# Fitting a nanobody to a DUF6378 domain

A surface that mixes charged and hydrophobic side chains poses a double problem. A binder must cover the nonpolar groups while supplying partners for the polar groups it cuts off from water. Here the surface is a largely helical site on a DUF6378 domain-containing protein from Alphaproteobacteria, and the binder is a nanobody.

Target sequence: MKAADFLSQVALIVRERGEVYGDPRANLGDTAARWSATLGHKVTPAQVCLCMVDLKMSRLKASPRHLDSLQDICGYISLLAEIVTD

Starting nanobody: QVQLQESGGGLVQAGGSLRLSCAASGSVTSVNLMGWYRQAPGKQREFVAISLRRNTDYAGSVKGRFTISRDNAKNTVYLQMNSLEPEDTAVYYCNVNAGGYMYWGQGTQVTVSA

Predicted complex (target, then binder):
Amino acid sequence: MKAADFLSQVALIVRERGEVYGDPRANLGDTAARWSATLGHKVTPAQVCLCMVDLKMSRLKASPRHLDSLQDICGYISLLAEIVTD
Amino acid sequence: QVQLQESGGGLVQAGGSLRLSCAASGSVTSVNLMGWYRQAPGKQREFVAISLRRNTDYAGSVKGRFTISRDNAKNTVYLQMNSLEPEDTAVYYCNVNAGGYMYWGQGTQVTVSA
């Protein structure tokens, strides 16, 4: 698969997840609030994106050919880009 | 492990129609992405169409002429190709994401004569 085709697939996946699971930015906000309570200090939605990328990187270490983990990393980076360019 | 079986290719005159099928078998749980690519002689493989559960997308050159559909019960994806043109001549490859991995079929030849 060419890199540009992979990125096109990620774009479609991100759109469909928004339709099925609701606004991803609202979900990041809820996660950040829950992690803040768990950790006892403020966690931002941008930091949630970074930590989710770390989780998927750990999965790729064990399974480097796992396409869903590759797609998920790009999805979280894209949401981070949305947050930081707002 | 997933095996893909493509069918429906052949020779057709310009303006004609063909319907391609691709059936996935083996360990086919968690099939969420199915699609079609093509490769013309001397060219790189190019995107044609993709289907998720609710959304589809097409290459600009085939929009309005090609329709992707799927039968999730059979783990089968279809490509309805209408208003075929000689430039649609290529080997058409099915691809599937199953269990988090991408699989490719062996290809089926489509030839469109002037």

Numbering runs sequentially along each chain and follows no antibody scheme. All structures and effects on binding are computational predictions, not measurements. Each variant is made from, and compared with, the parent, meaning the best design so far. Edits are always to the nanobody.

At the start, nanobody CDR2 lies against target L12, I13, E16, E19 and V20. CDR3 meets target M1 and the stretch from R65 to D68, while framework Y37 hydrogen-bonds to target Q9.

## CDR3 and the edge of CDR2

D57->S/G100->Y is predicted to be deleterious. In the parent, CDR2 residue D57 only grazes target L12, whereas G100 in CDR3 shares a backbone hydrogen bond with target L67. The variant has no reliable modelled pose. Tyrosine may disturb the backbone pairing, but the two edits cannot be separated.

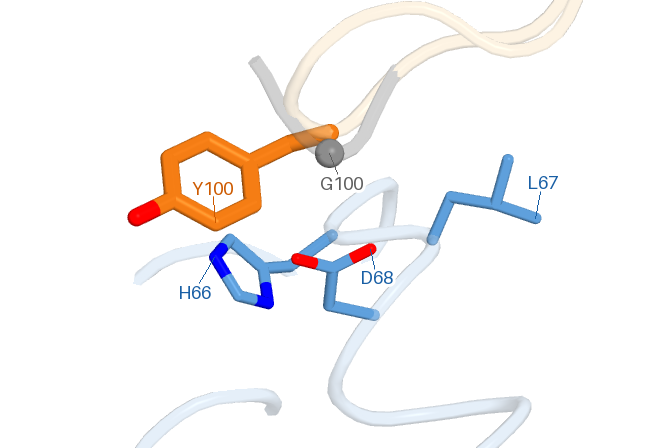
G100->Y beside target H66, L67 and D68, with the old side chain gray, the new one orange and target residues blue. These views use one predicted model apiece and draw its polar contacts as dashes; the description keeps to bonds found in a majority of the models.

M102->W lowers predicted affinity. The CDR3 methionine rests against target M1 and L67, and with tryptophan no dependable pose emerges. A rigid indole probably fits poorly where a flexible chain can adapt. The starting design remains the parent.

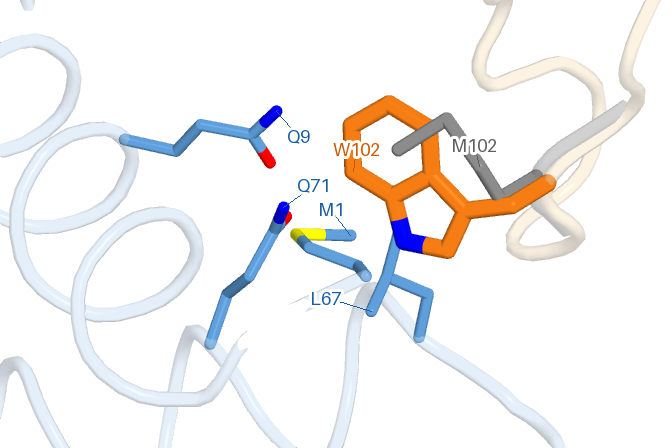
M102->W laid onto the parent's pose, with target M1, Q9, L67 and Q71.

## CDR1 and the neighbouring loops

N32->R/M102->G is predicted to be strongly beneficial. N32 in CDR1 has no lasting contact, but arginine forms salt bridges with target D68 and D72, hydrogen-bonds to Q71 and the D68 backbone, and lies against I13 and D68. Its long, positive side chain suits this acidic patch, despite the nearby like charge of target R17. Glycine at 102 gives up most of methionine's packing. The new charge pairing is a plausible source of the gain, though both edits may contribute. This variant becomes the parent.

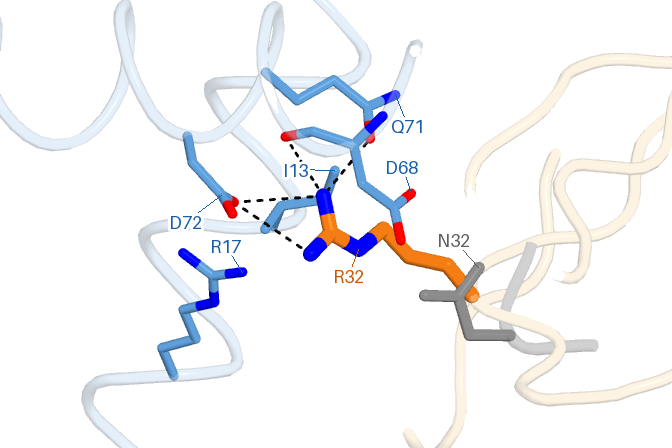
N32->R with target I13, R17, D68, Q71 and D72.

For R54->H/G100->H, predicted affinity is lower. In CDR2, H54 keeps arginine's backbone hydrogen bond to target E16 and its contact with V20. H100 adds packing against target H66 and D68 and a hydrogen bond to D68, but of glycine's backbone pairing with L67 and D68, only the L67 part survives. The side-chain contacts may be a poor exchange for that pairing.

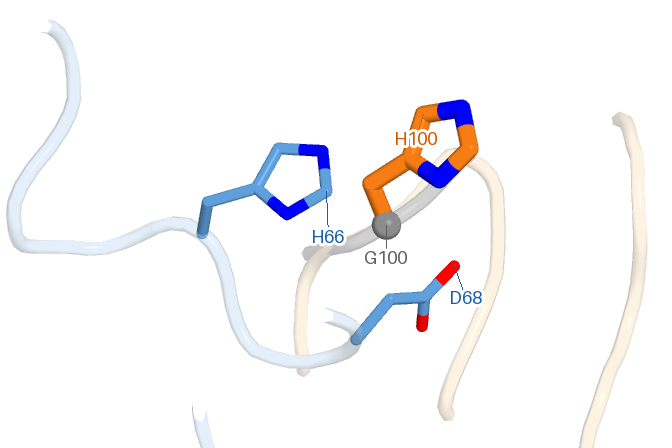
G100->H with target H66 and D68.

R32->N/Y101->R is predicted to be strongly deleterious. It removes the arginine that engages target D68 and D72, along with the CDR3 ring that lies against target R65 and H66. No reliable pose remains. A new positive charge near target R65 could compound the loss of the salt bridges.

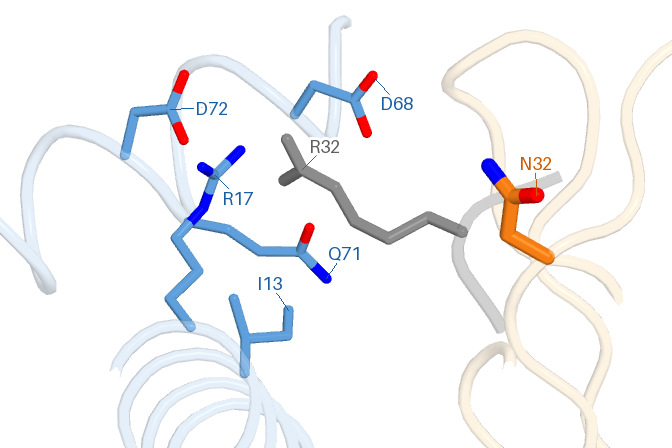
R32->N with target I13, R17, D68, Q71 and D72.

## Around target E16 and D68

R53->K/G99->N raises predicted affinity. Lysine in CDR2 preserves both the positive charge and the backbone hydrogen bond to target E16. Asparagine in CDR3, like the glycine before it, only brushes target H66. Nanobody I50 gains packing against target L12, but the contacts offer no clear explanation for the gain. Both edits pass into the new parent.

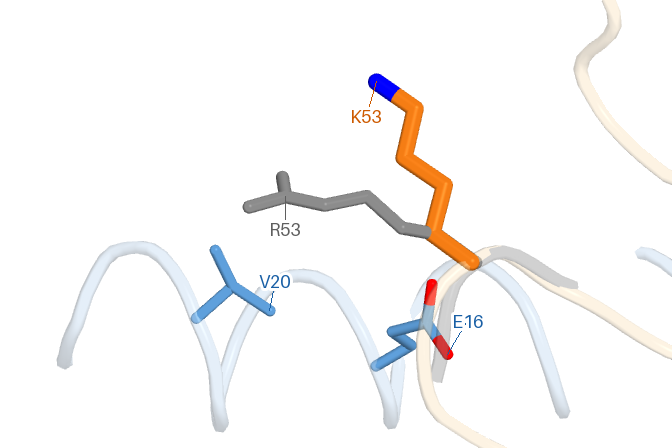
R53->K with target E16 and V20.

R32->N/R54->K is predicted to be deleterious. N32 retains only a faint contact with target D68, and the salt bridges disappear. K54 scarcely reaches target E16, where arginine had a backbone hydrogen bond and packed against both E16 and V20. Nanobody K53 and N55 also lose their backbone bonds to E16, and Y37 its bond to target Q9, suggesting a loosening across the interface.

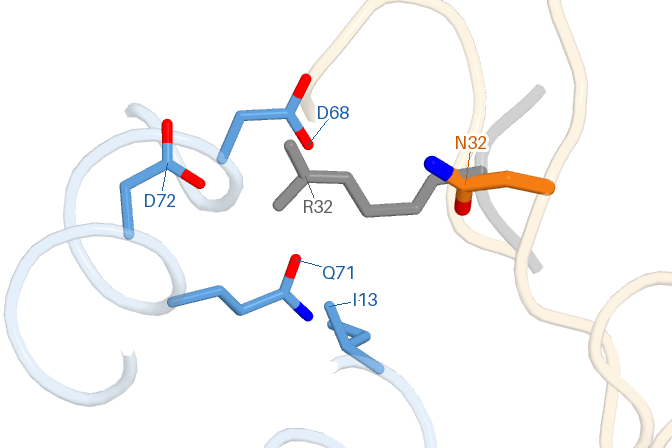
R32->N with target I13, D68, Q71 and D72.

N97->Q is predicted to be beneficial. In the parent, this CDR3 asparagine simply rests against target L67. Glutamine keeps that contact and adds hydrogen bonds to target D68 and Q71, presumably because an extra methylene brings its amide within reach. The gain comes despite lost packing of nanobody R32 on target I13 and of I50 on L12, and a lost hydrogen bond from nanobody N95 to target Q9. This variant is the new parent.

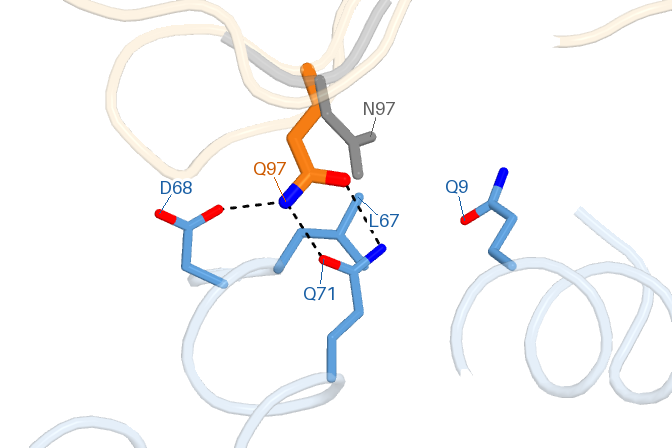
N97->Q with target Q9, L67, D68 and Q71.

With R32->P/D57->V, predicted affinity is much lower. Proline makes no stable contact and offers no hydrogen-bond donor or charge to replace arginine at target D68, Q71 and D72. V57 packs against target L12, which aspartate only grazed, while nanobody I50 loses contact with target Q9. A small hydrophobic addition apparently cannot offset the missing polar network.

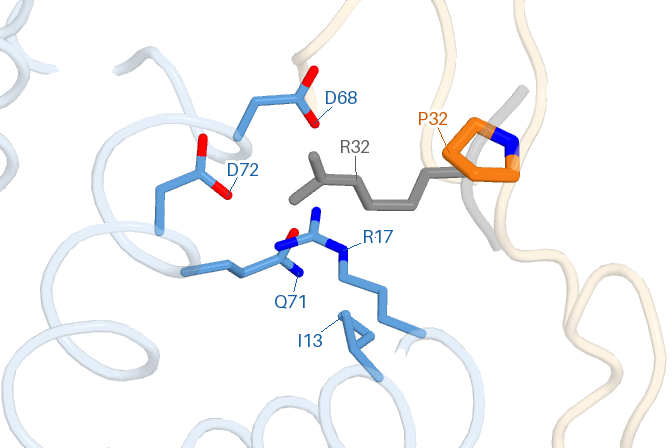
R32->P with target I13, R17, D68, Q71 and D72.

## The target's first helix and the CDR2 face

N95->I is predicted to be neutral. At the base of CDR3, asparagine makes only glancing contact with target M1 and Q9, and isoleucine with M1 alone. Framework Y37 gains a hydrogen bond to target D5. Position 95 seems too lightly engaged for this change in polarity to matter, and the parent is retained.

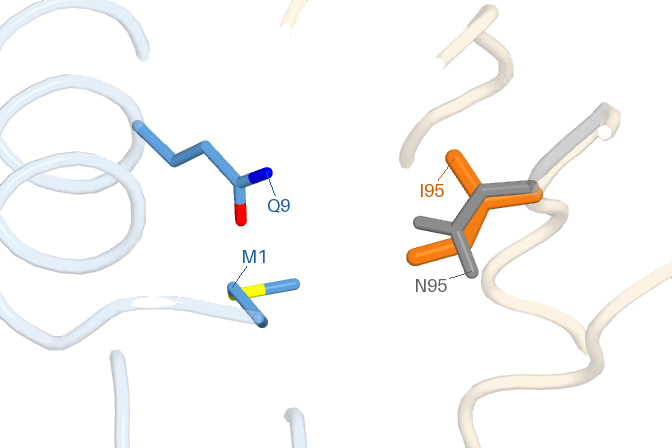
N95->I with target M1 and Q9.

R54->G/N99->S is predicted to be strongly deleterious. Glycine loses arginine's packing against target E16 and V20 and even the backbone hydrogen bond to E16. Serine loses a marginal contact with target H66. Nanobody Q44 also lets go of target K2, and new packing on the helix from nanobody L33, I50 and K53 does not compensate. Position 54 loses more and is the likelier cause, perhaps because glycine also makes the loop more flexible.

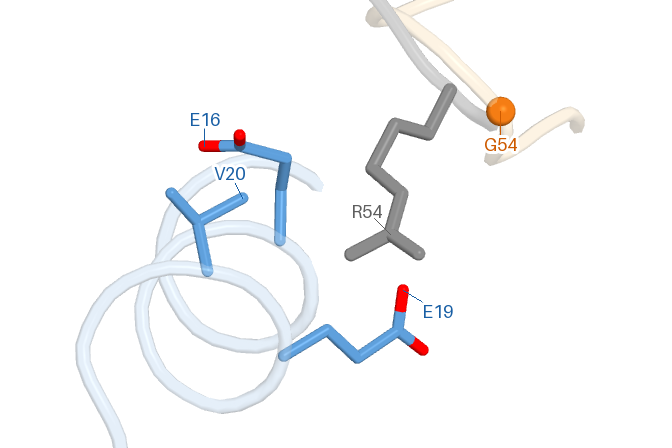
R54->G with target E16, E19 and V20.

For L52->H/T56->S, both in CDR2, predicted affinity is lower. Histidine covers the same target residues as leucine: L12, I13 and E16. S56 trades a slight contact with target L12 for a backbone hydrogen bond to R15, but nanobody K53 and R54 lose their backbone bonds to E16. A polar ring may suit this partly aliphatic patch less well, or either edit may shift the loop.

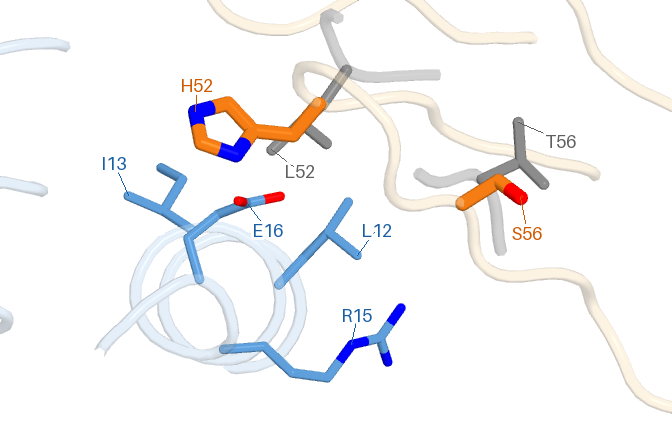
L52->H/T56->S with target L12, I13, R15 and E16.

## The loops on either side of the site

R32->N is predicted to be deleterious. Asparagine has no persistent contact, so the salt bridges to target D68 and D72 and the hydrogen bond to Q71 all vanish. Nanobody W104 picks up packing against target M1, without making up the difference. This single edit isolates the value of R32, which probably lies in its combination of reach and charge.

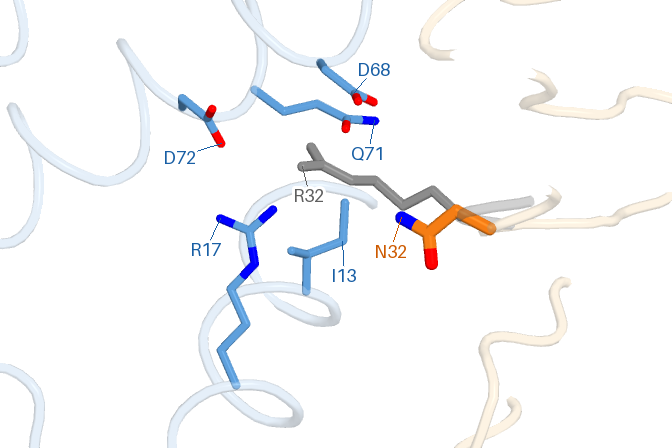
R32->N with target I13, R17, D68, Q71 and D72.

N99->T/G102->Y lowers predicted affinity sharply. Threonine remains as peripheral to target H66 as asparagine. Tyrosine, unlike glycine, packs against target M1 and L67 and hydrogen-bonds to Q9. However, nanobody G100 loses its backbone bond to target D68, R54 its packing on E16, and Q44 its packing on K2. Together with the tryptophan result, this suggests that a large ring at 102 interferes with the seating of the nanobody.

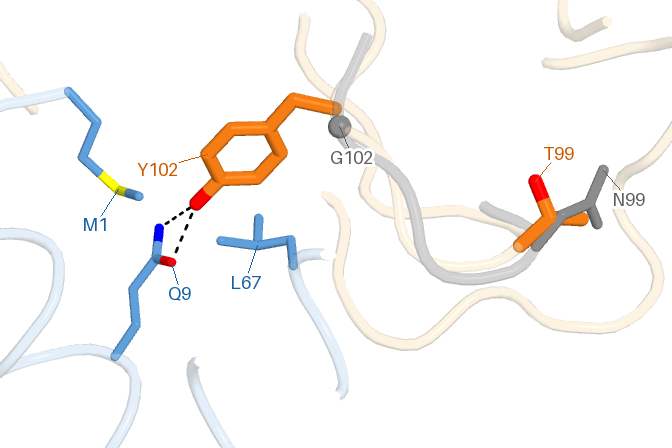
N99->T/G102->Y with target M1, Q9 and L67.

L52->V/N55->P is predicted to be strongly deleterious. Valine still contacts target L12, I13 and E16. N55 in CDR2 hydrogen-bonds to target E16 and E19, using its backbone as well at E16, whereas proline merely rests against E16. The backbone bonds from nanobody K53 and R54 to E16 go too. Proline lacks an amide hydrogen and restricts the backbone, so it is the likelier cause, although the shorter valine may contribute.

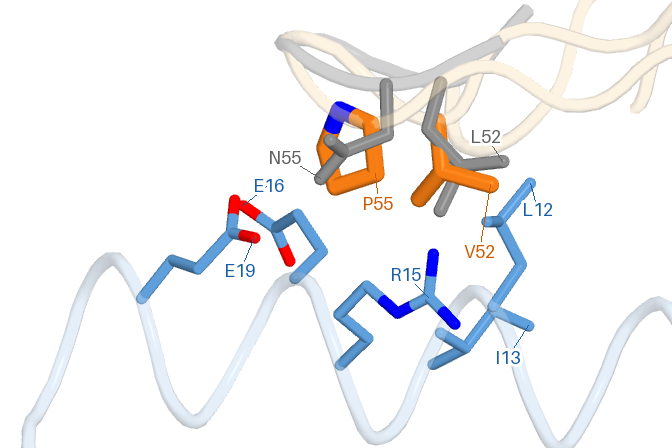
L52->V/N55->P with target L12, I13, R15, E16 and E19.

With R32->Y/Y101->Q, predicted affinity is far lower. Y32 lies against target I13 but reproduces none of arginine's bonds to D68, Q71 and D72. Q101 only skims target R65 and H66, which the tyrosine ring covered, and nanobody G100 loses its backbone bond to D68. Both the charge pairing and the grip of CDR3 appear to suffer.

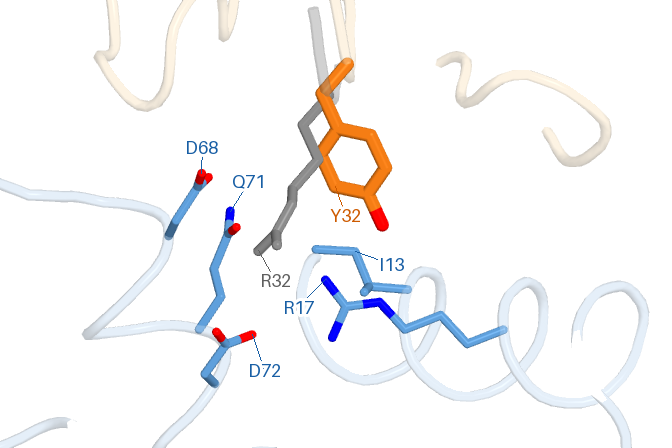
R32->Y with target I13, R17, D68, Q71 and D72.

R54->K/G100->T is predicted to be strongly deleterious. Here lysine keeps arginine's contacts with target E16 and V20. Threonine hydrogen-bonds to target H66, packs against H66 and D68, and retains the backbone bond to L67, but loses the one to D68. Histidine at 100 loses the same bond, suggesting that glycine allows a backbone geometry that larger residues disturb. Neither edit is tested alone, so the attribution is tentative.

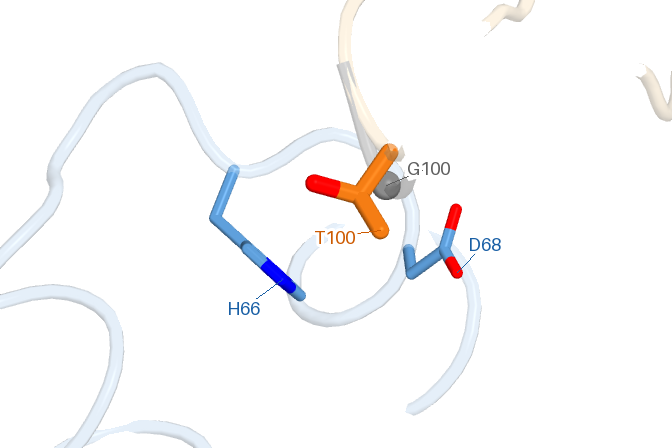
G100->T with target H66 and D68.

## The whole interface

The best design is the parent established by N97->Q. It carries N32->R/R53->K/N97->Q/G99->N/M102->G, has a confidently modelled interface, and is predicted to bind far more strongly than the starting nanobody.

Final nanobody: QVQLQESGGGLVQAGGSLRLSCAASGSVTSVRLMGWYRQAPGKQREFVAISLKRNTDYAGSVKGRFTISRDNAKNTVYLQMNSLEPEDTAVYYCNVQANGYGYWGQGTQVTVSA

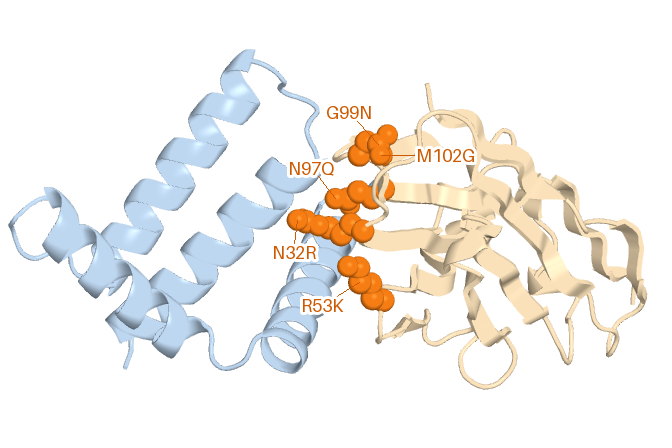
The final complex, with the target pale blue, the nanobody pale orange and side chains that differ from the start as orange spheres.

## What the target asks of a binder

The predictions favor long polar side chains facing target D68, Q71 and D72. Arginine at nanobody position 32 supplies the charge, and glutamine at 97 adds hydrogen bonds. These are the two preferences supported by single edits that add or remove the favored residue.

The other preferences rest largely on paired edits and are less certain. Against the target helix, the predictions favor leucine at 52 over L12 and I13, arginine at 54 over E16 and V20, and asparagine at 55 beside E16 and E19, with the backbone of nanobody residues 53 to 55 free to bond to E16. In CDR3 they favor glycine at 100 for backbone pairing with target L67 and D68, tyrosine at 101 against R65 and H66, and a small residue at 102. K53 and N99 are beneficial as a pair in the predictions, while position 95 accepts asparagine or isoleucine.

The changes to avoid are neutral replacements for R32, large rings at 102, added bulk at 100, and glycine at 54 or proline at 55. New side-chain contacts are not expected to help when they come at the cost of the backbone hydrogen bonds to target E16 or D68.